Q: This site sets a mixed chemical problem: greasy leucines, isoleucine and valine sit among polar serines, bare glycine backbone and positively charged arginines and lysines. A binder has to cover the grease without leaving the charges unanswered. The target is an anti-sigma factor antagonist from Clostridia, and the binder is a nanobody. Here are the two chains.

Target sequence: MRLLHKKIGNTLVIRPEGELDMSVAEPFRQGVDQLLEQHPGCDLCLDLEAVSFIDSSGLGVILGRYKKLSATRLKMSICSPRPPVKRILELSGVMRIMPVYDSLEQLAQM

Starting nanobody, the first reference: QVQLVETGGGLVQPGGSLRLSCTASGFLADYLQATWYRQAPGKQRELVAVIYLLINTINYTDSVRGRFTISRDNTKNMVYLQMNSLKPEDTAVYYCNVDDGASWGQGTQVTVSS

This is the structural model for those sequences.
Amino acid sequence: MRLLHKKIGNTLVIRPEGELDMSVAEPFRQGVDQLLEQHPGCDLCLDLEAVSFIDSSGLGVILGRYKKLSATRLKMSICSPRPPVKRILELSGVMRIMPVYDSLEQLAQM
Amino acid sequence: QVQLVETGGGLVQPGGSLRLSCTASGFLADYLQATWYRQAPGKQRELVAVIYLLINTINYTDSVRGRFTISRDNTKNMVYLQMNSLKPEDTAVYYCNVDDGASWGQGTQVTVSS
Repeated sequence: MRLLHKKIGNTLVIRPEGELDMSVAEPFRQGVDQLLEQHPGCDLCLDLEAVSFIDSSGLGVILGRYKKLSATRLKMSICSPRPPVKRILELSGVMRIMPVYDSLEQLAQM
Repeated sequence: QVQLVETGGGLVQPGGSLRLSCTASGFLADYLQATWYRQAPGKQRELVAVIYLLINTINYTDSVRGRFTISRDNTKNMVYLQMNSLKPEDTAVYYCNVDDGASWGQGTQVTVSS
């Protein structure tokens, strides 16, 4: 899986593309973990603007990264989810444990 | 790594019932979702049911809705899948999963045939 990334302040922003489902869950997890290792001490933001679909497999990777970052006192957030993806984030309760921003501009003002 | 153990599979006639069980390492109360998947021979693994543990929201794939029930018991550290009105197309290896999305157990075989 191809993972574009950049830093905004002390936050690593990772932008996956396409569908986050069981077919890509393992390479997605590995890609995020590799980038986190290359940028130790950074908070994480997943920019979901280019993500058209997510299922419980993709969500499981997101939740696993949240737990991993929380264990080291780092924060996780999501930005720019499209409406179908945002609905899954609402139904799963993700919005109760991390910020979900409408755009990267909201992250940068924090 | 999360360790997952699925049990409760078996051979059953159409219309029968089975209850699958899953244990995950650690405390179930510390996970944010639990899922059941299944994989029939020659097919890709597919979602069957999910429970989002933070708010107890449950969802099922259409083909099992009304027949299968996912549940949990935090005291016993268990996730369950009650399967009723079983059909031959439910024949598969069933896997559970929690949060991490990547670790899989060996699964439990469910075979529905007359």

A: Every statement about binding here comes out of a model, as do the structures; nothing was measured. Residues are counted straight along each chain, not by an antibody numbering scheme.

Q: Start with I55V in CDR2. I55 lies against target L91, S92, G93 and R96. Does this replacement reduce binding to the target?

A: No, it is predicted to increase it. V55 still meets S92, G93 and R96 but gives up L91. Elsewhere, binder D100 gains a salt bridge and a backbone hydrogen bond to target R29. That added charge pairing may outweigh the lost grease. V55 joins the reference.

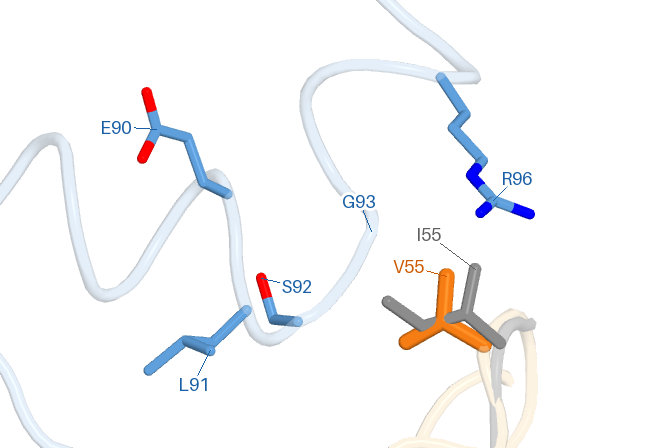
I55V in close-up, with the old side chain gray, the new one orange and target residues E90, L91, S92, G93 and R96 blue. These views use one predicted model apiece and draw its polar contacts as dashes; only those that persist from model to model count as bonds in the text.

Q: Thinking about Y52L, also in CDR2, for the binder. Y52 rests on target L59 and S92. Worth it?

A: Probably not; binding is predicted to fall a long way. The model offers no pose it trusts, so there are no new contacts to read. Leucine is greasy but lacks tyrosine's ring and hydroxyl, which may be what this spot misses. Y52 stays.

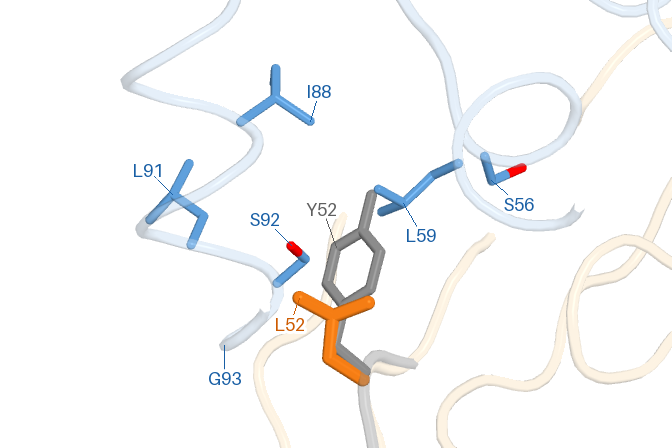
Y52L laid onto the earlier design's pose, with target residues S56, L59, I88, L91, S92 and G93.

Q: Next is Y52W+G101A. Y52 has the same neighbours as before, and G101, in CDR3, only grazes target R29. Does this candidate make a better binder?

A: No, a much worse one, by prediction. Again the pose can't be trusted. Tryptophan keeps an aromatic ring but is larger and has no hydroxyl, which may count against it. With G101A alongside, the blame can't be assigned. The reference is unchanged.

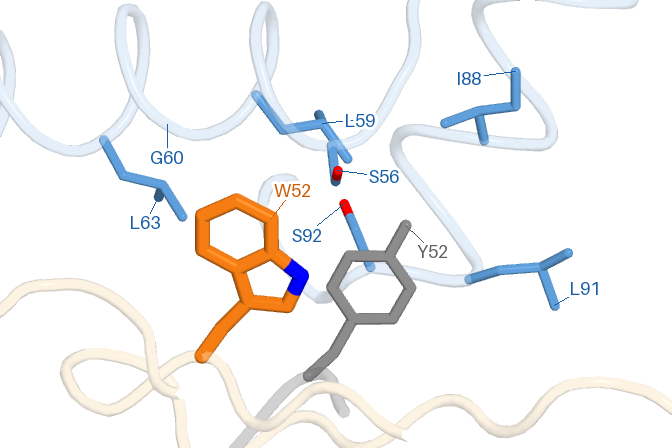
Y52W in close-up, with target residues S56, L59, G60, L63, I88, L91 and S92.

Q: Now four at once: L28D+D30Q+Y31L in CDR1 and N59T in CDR2. The backbone of D30 hydrogen-bonds to target K67, Y31 skims K67, and L28 and N59 have no steady contact. Does this variant outperform the reference at binding?

A: Yes, it is predicted to outperform it. Q30 keeps the backbone bond to K67, L31 still only skims that lysine, D28 touches nothing steadily, and T59 just reaches target L91. Binder L54 now meets target I97, and the backbone of G101 bonds to R29. The gain belongs to the group; nothing here separates its members. All four carry forward.

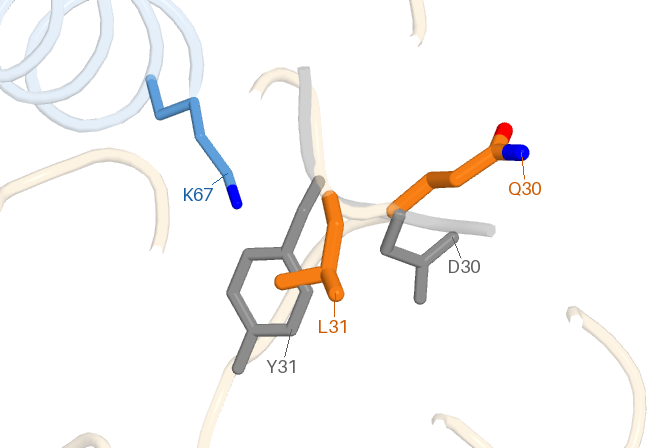
D30Q and Y31L in close-up beside target K67.

Q: Take Q30N+L32Q+V50Y+A102Y. In the reference, the backbone of Q30 bonds to target K67, L32 covers L63 and K67, V50 sits on S56, and A102 sits on R29. Does this set confer improved recognition of the target?

A: No, recognition is predicted to worsen sharply. No reliable pose comes back, so the new contacts are unknown. Putting polar glutamine where L32 meets a target leucine is one plausible fault, but four changes arrive together. None is kept.

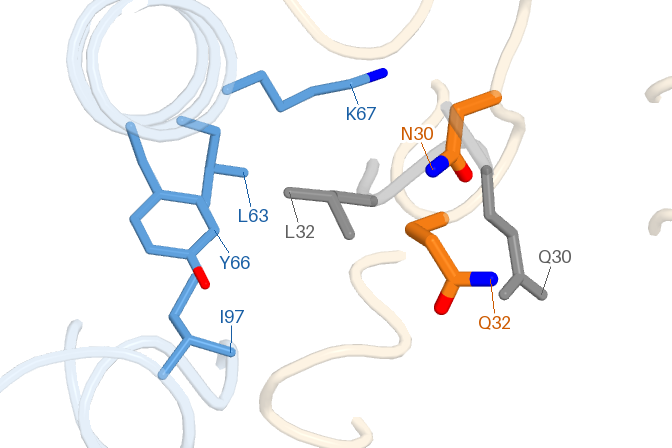
Q30N and L32Q laid onto the earlier design's pose, with target residues L63, Y66, K67 and I97.

Q: Consider A29G+V55T. A29 grazes target K67, while V55 touches S92, G93 and R96. Does this candidate bind the target more tightly than the reference does?

A: Yes, more tightly, according to the prediction. T55 hydrogen-bonds through its side chain to the backbone of target L91 and keeps R96, though it leaves S92 and G93. G29 still only grazes K67, while the backbone of neighbouring D28 now bonds to that lysine. Threonine's hydroxyl, which valine lacks, may help, but the two replacements aren't separated. Both join the reference.

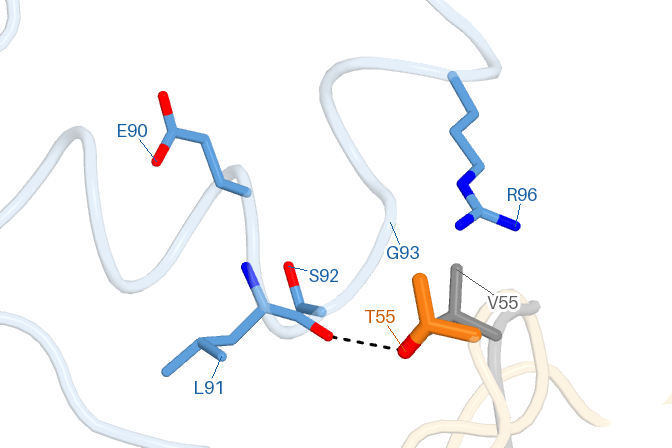
V55T in close-up, with target residues E90, L91, S92, G93 and R96.

Q: Next, Y52L+T55I+T59N+A102P. Y52 now touches target L59, L91 and S92; T55 bonds to the backbone of L91 and touches R96; A102 sits on R29; T59 has no steady contact. Does this set reduce binding to the target?

A: Yes, a large reduction is predicted. The whole pose shifts. L52 moves onto S56, L59 and L63, I55 keeps only S92, and P102 loses R29. N59 does pick up a hydrogen bond to target D55. Losing the tyrosine ring may contribute, but the four can't be told apart. The reference stands.

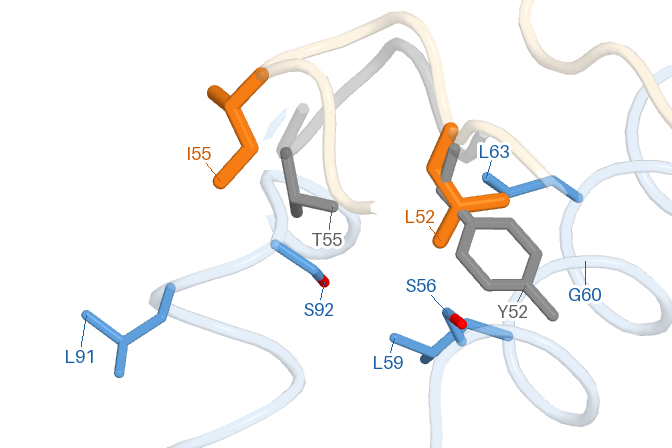
Y52L and T55I in the new pose with the old binder laid onto it, and target residues S56, L59, G60, L63, L91 and S92.

Q: Thinking about D99N in CDR3. D99 forms a salt bridge with target K67. Worth it?

A: Probably not; binding is predicted to drop steeply. N99 merely brushes target G60, and the pose shifts. Asparagine is close to aspartate in size but carries no charge, so the lost attraction to K67 is the likely reason. D99 stays.

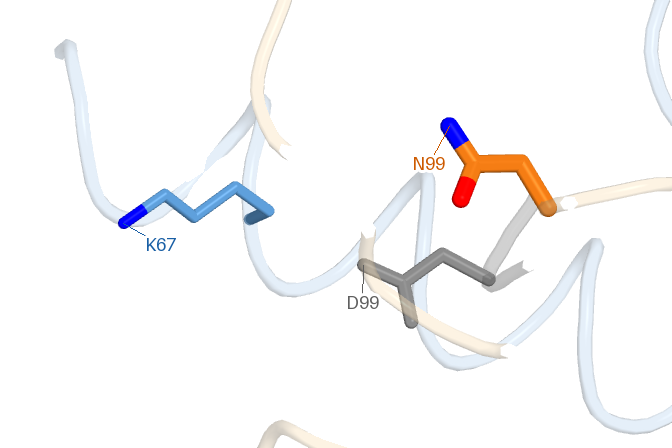
D99N in close-up beside target K67.

Q: What about L31Y, which puts the starting residue back? L31 skims target K67. Does it make this binder a better binder?

A: No, a worse one is predicted. Y31 skims K67 just as leucine does, but the backbone bond from binder D28 to K67 disappears, and L32 lets go of the same lysine. The bulkier, more polar tyrosine may disturb its neighbours. L31 is retained.

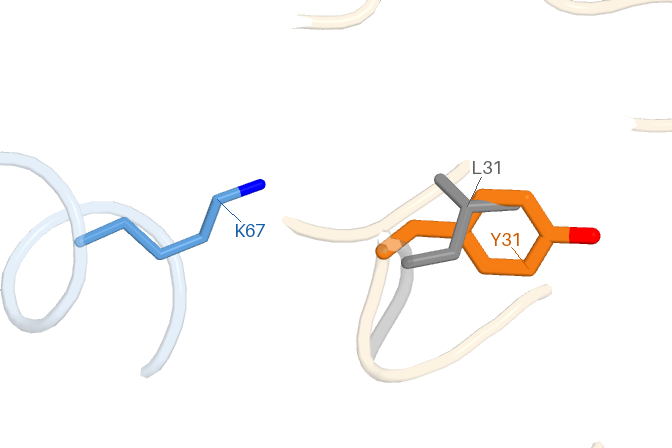
L31Y in close-up beside target K67.

Q: Now L32W. L32 covers target L63 and K67. Does the variant outperform the reference at binding?

A: No, it is predicted to underperform badly. W32 still covers L63 and K67. The losses lie around it: D28's backbone bond to K67, L54's contact with I97 and T55's with R96. Tryptophan's extra bulk may be the cause. L32 stays.

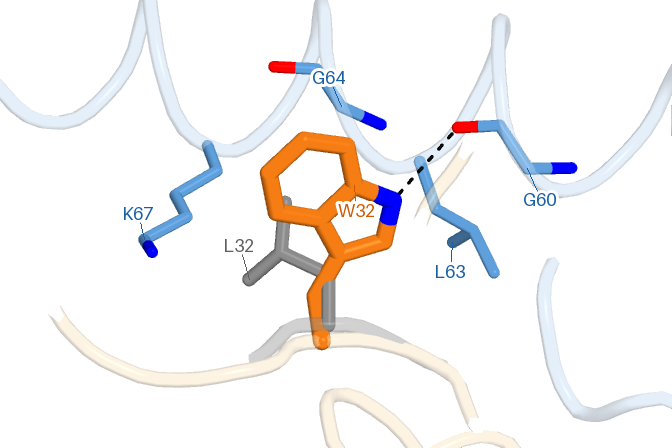
L32W in the new pose with the old binder laid onto it, and target residues G60, L63, G64 and K67.

Q: Try Y52L+G101A. Y52 touches target L59, L91 and S92, and G101 grazes R29. Does the pair confer improved recognition of the target?

A: No, recognition is predicted to worsen greatly. L52 settles on S56 and L59, losing L91 and S92, and A101 has no steady contact. The pose shifts, and binder Y37 comes off target M22. Leucine can't replace tyrosine's ring and hydroxyl, a likely factor, though G101A also plays an unknown part. Neither is kept.

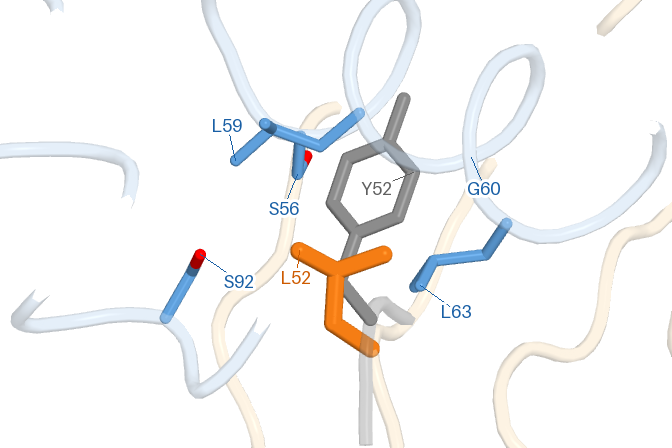
Y52L in the new pose with the old binder laid onto it, and target residues S56, L59, G60, L63 and S92.

Q: Consider Q33I in CDR1. The Q33 side chain bonds to the backbone of target S56 and also rests on L63. Does this variant bind the target more tightly than the reference does?

A: No, about as tightly, by prediction. I33 gives up the hydrogen bond but covers S56, L59 and L63, and binder T35 now bonds to S56. Added greasy contact may offset the lost polar one. With no gain predicted, Q33 stays in the reference.

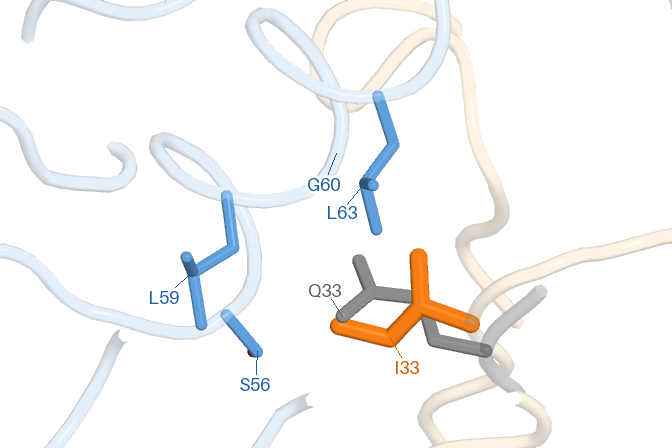
Q33I in close-up, with target residues S56, L59, G60 and L63.

Q: Next, L32P+V50H+D100L+A102E. L32 covers target L63 and K67, V50 sits on S56, and A102 on R29. D100 forms salt bridges with R29 and R65, touches G64, and bonds to R29 through its backbone. Does this set reduce binding to the target?

A: Yes, a large reduction is predicted, with no dependable pose to show new contacts. Leucine at 100 can't answer two arginines with charge, which may be part of it, but the four effects aren't separable. None is adopted.

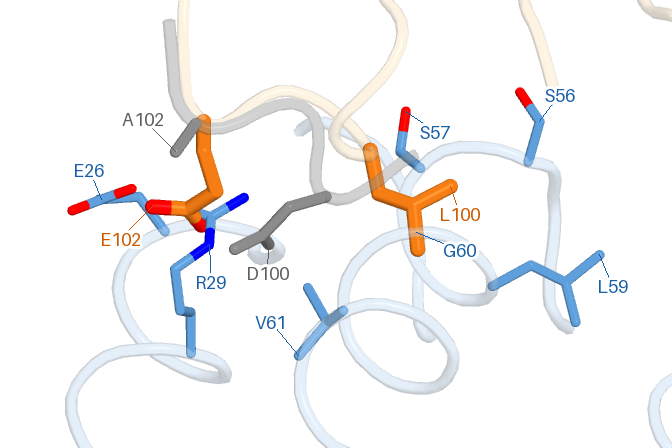
D100L and A102E laid onto the earlier design's pose, with target residues E26, R29, S56, S57, L59, G60 and V61.

Q: Thinking about D100N by itself, with those same D100 contacts at stake. Worth it?

A: Probably not; a steep fall in binding is predicted. N100 just skims target R29, G60 and V61, and both salt bridges are gone. Asparagine is similar in size but neutral, so missing charge is the likely explanation. D100 stays.

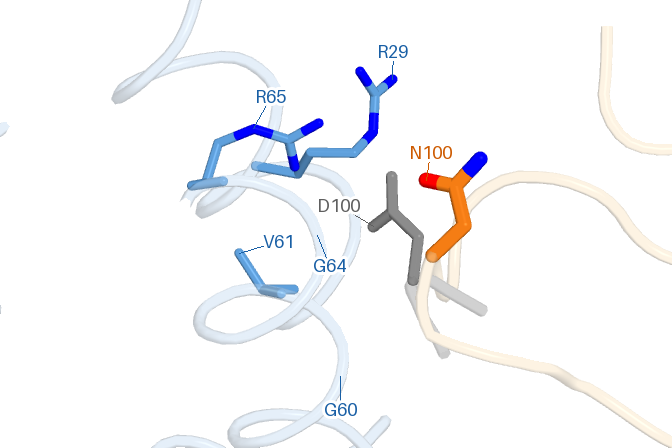
D100N in close-up, with target residues R29, G60, V61, G64 and R65.

Q: Now Y52L+A102E. Y52 touches target L59, L91 and S92, and A102 sits on R29. Does this candidate make a better binder?

A: No, a worse one, the model suggests. L52 shifts to S56 and L59, while E102 leaves R29 and only skims K68. The pose moves as well. Loss of the tyrosine's ring and hydroxyl may matter, but E102's share is unknown. The reference holds.

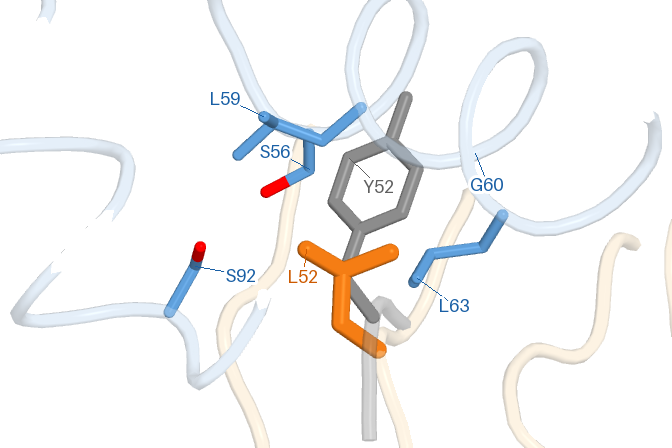
Y52L in the new pose with the old binder laid onto it, and target residues S56, L59, G60, L63 and S92.

Q: Take G29M+Y52W+L54E+T55S. G29 grazes target K67; Y52 touches L59, L91 and S92; L54 meets G93 and I97 and bonds to R96 through its backbone; T55 bonds to the backbone of L91 and touches R96. Does this variant outperform the reference at binding?

A: No, it is predicted to underperform. Yet W52 keeps all of tyrosine's contacts, E54 keeps leucine's and adds R96, and S55 bonds to the backbone of L91 and S92. M29 has no steady contact. Lost elsewhere are D28's backbone bond to K67 and D100's salt bridge with R29, which may account for the drop. No single replacement can be blamed, and none is kept.

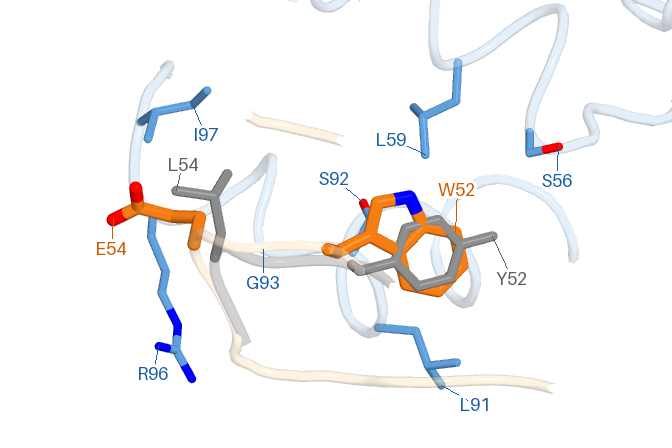
Y52W and L54E in close-up, with target residues S56, L59, L91, S92, G93, R96 and I97.

Q: And Y52W+L54F+D99S+G101H? Y52 and L54 have the contacts just described, D99 pairs with target K67, and G101 grazes R29. Does this set confer improved recognition?

A: No, recognition is predicted to worsen severely, again without a trustworthy pose. Serine can't supply D99's charge, a plausible contributor among four. The reference is unchanged.

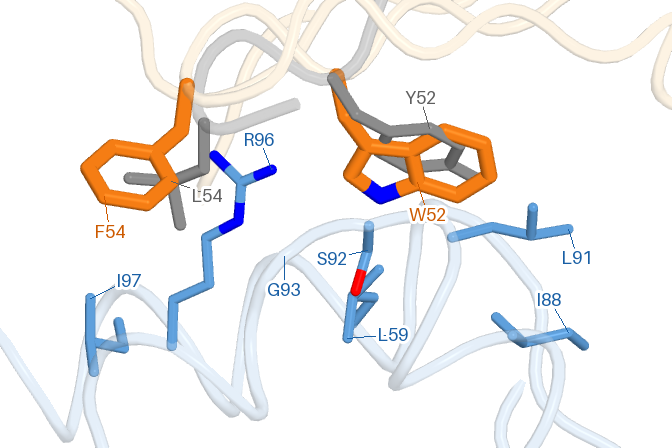
Y52W and L54F in close-up, with target residues L59, I88, L91, S92, G93, R96 and I97.

Q: So which design ends up best?

A: The reference carrying L28D, A29G, D30Q, Y31L, I55T and N59T, predicted to bind far better than the start.

Final nanobody: QVQLVETGGGLVQPGGSLRLSCTASGFDGQLLQATWYRQAPGKQRELVAVIYLLTNTITYTDSVRGRFTISRDNTKNMVYLQMNSLKPEDTAVYYCNVDDGASWGQGTQVTVSS

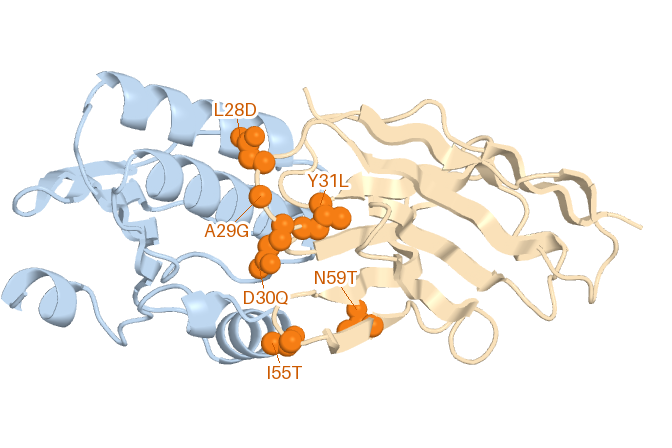
The whole final complex, target pale blue and binder pale orange, with side chains that differ from the start as orange spheres.

Q: What does this target want from a binder?

A: The predictions favor acids facing its basic patch: D99 for target K67, D100 for R29 and R65. Neutral asparagine fails at either position on its own, so avoid removing those charges.

They favor tyrosine at 52, against L59, L91 and S92. Leucine fails there alone and in company; tryptophan fails too, but only ever alongside other changes.

At 32, a leucine suits L63 and K67. Tryptophan alone is predicted to be much worse, and glutamine and proline appear only in losing groups. Leucine also beats tyrosine at 31. Position 33 is more forgiving, taking glutamine or isoleucine about equally.

At 55, valine beats isoleucine, and threonine, which can bond to the backbone of L91, does better still in a pair with A29G. Its own share remains open.

Small A102 beside R29, V50 on S56 and L54 by G93 and I97 are best left alone, though their replacements were never tested singly. Framework residues Y37, R45 and W104 cover target M22 and were not varied.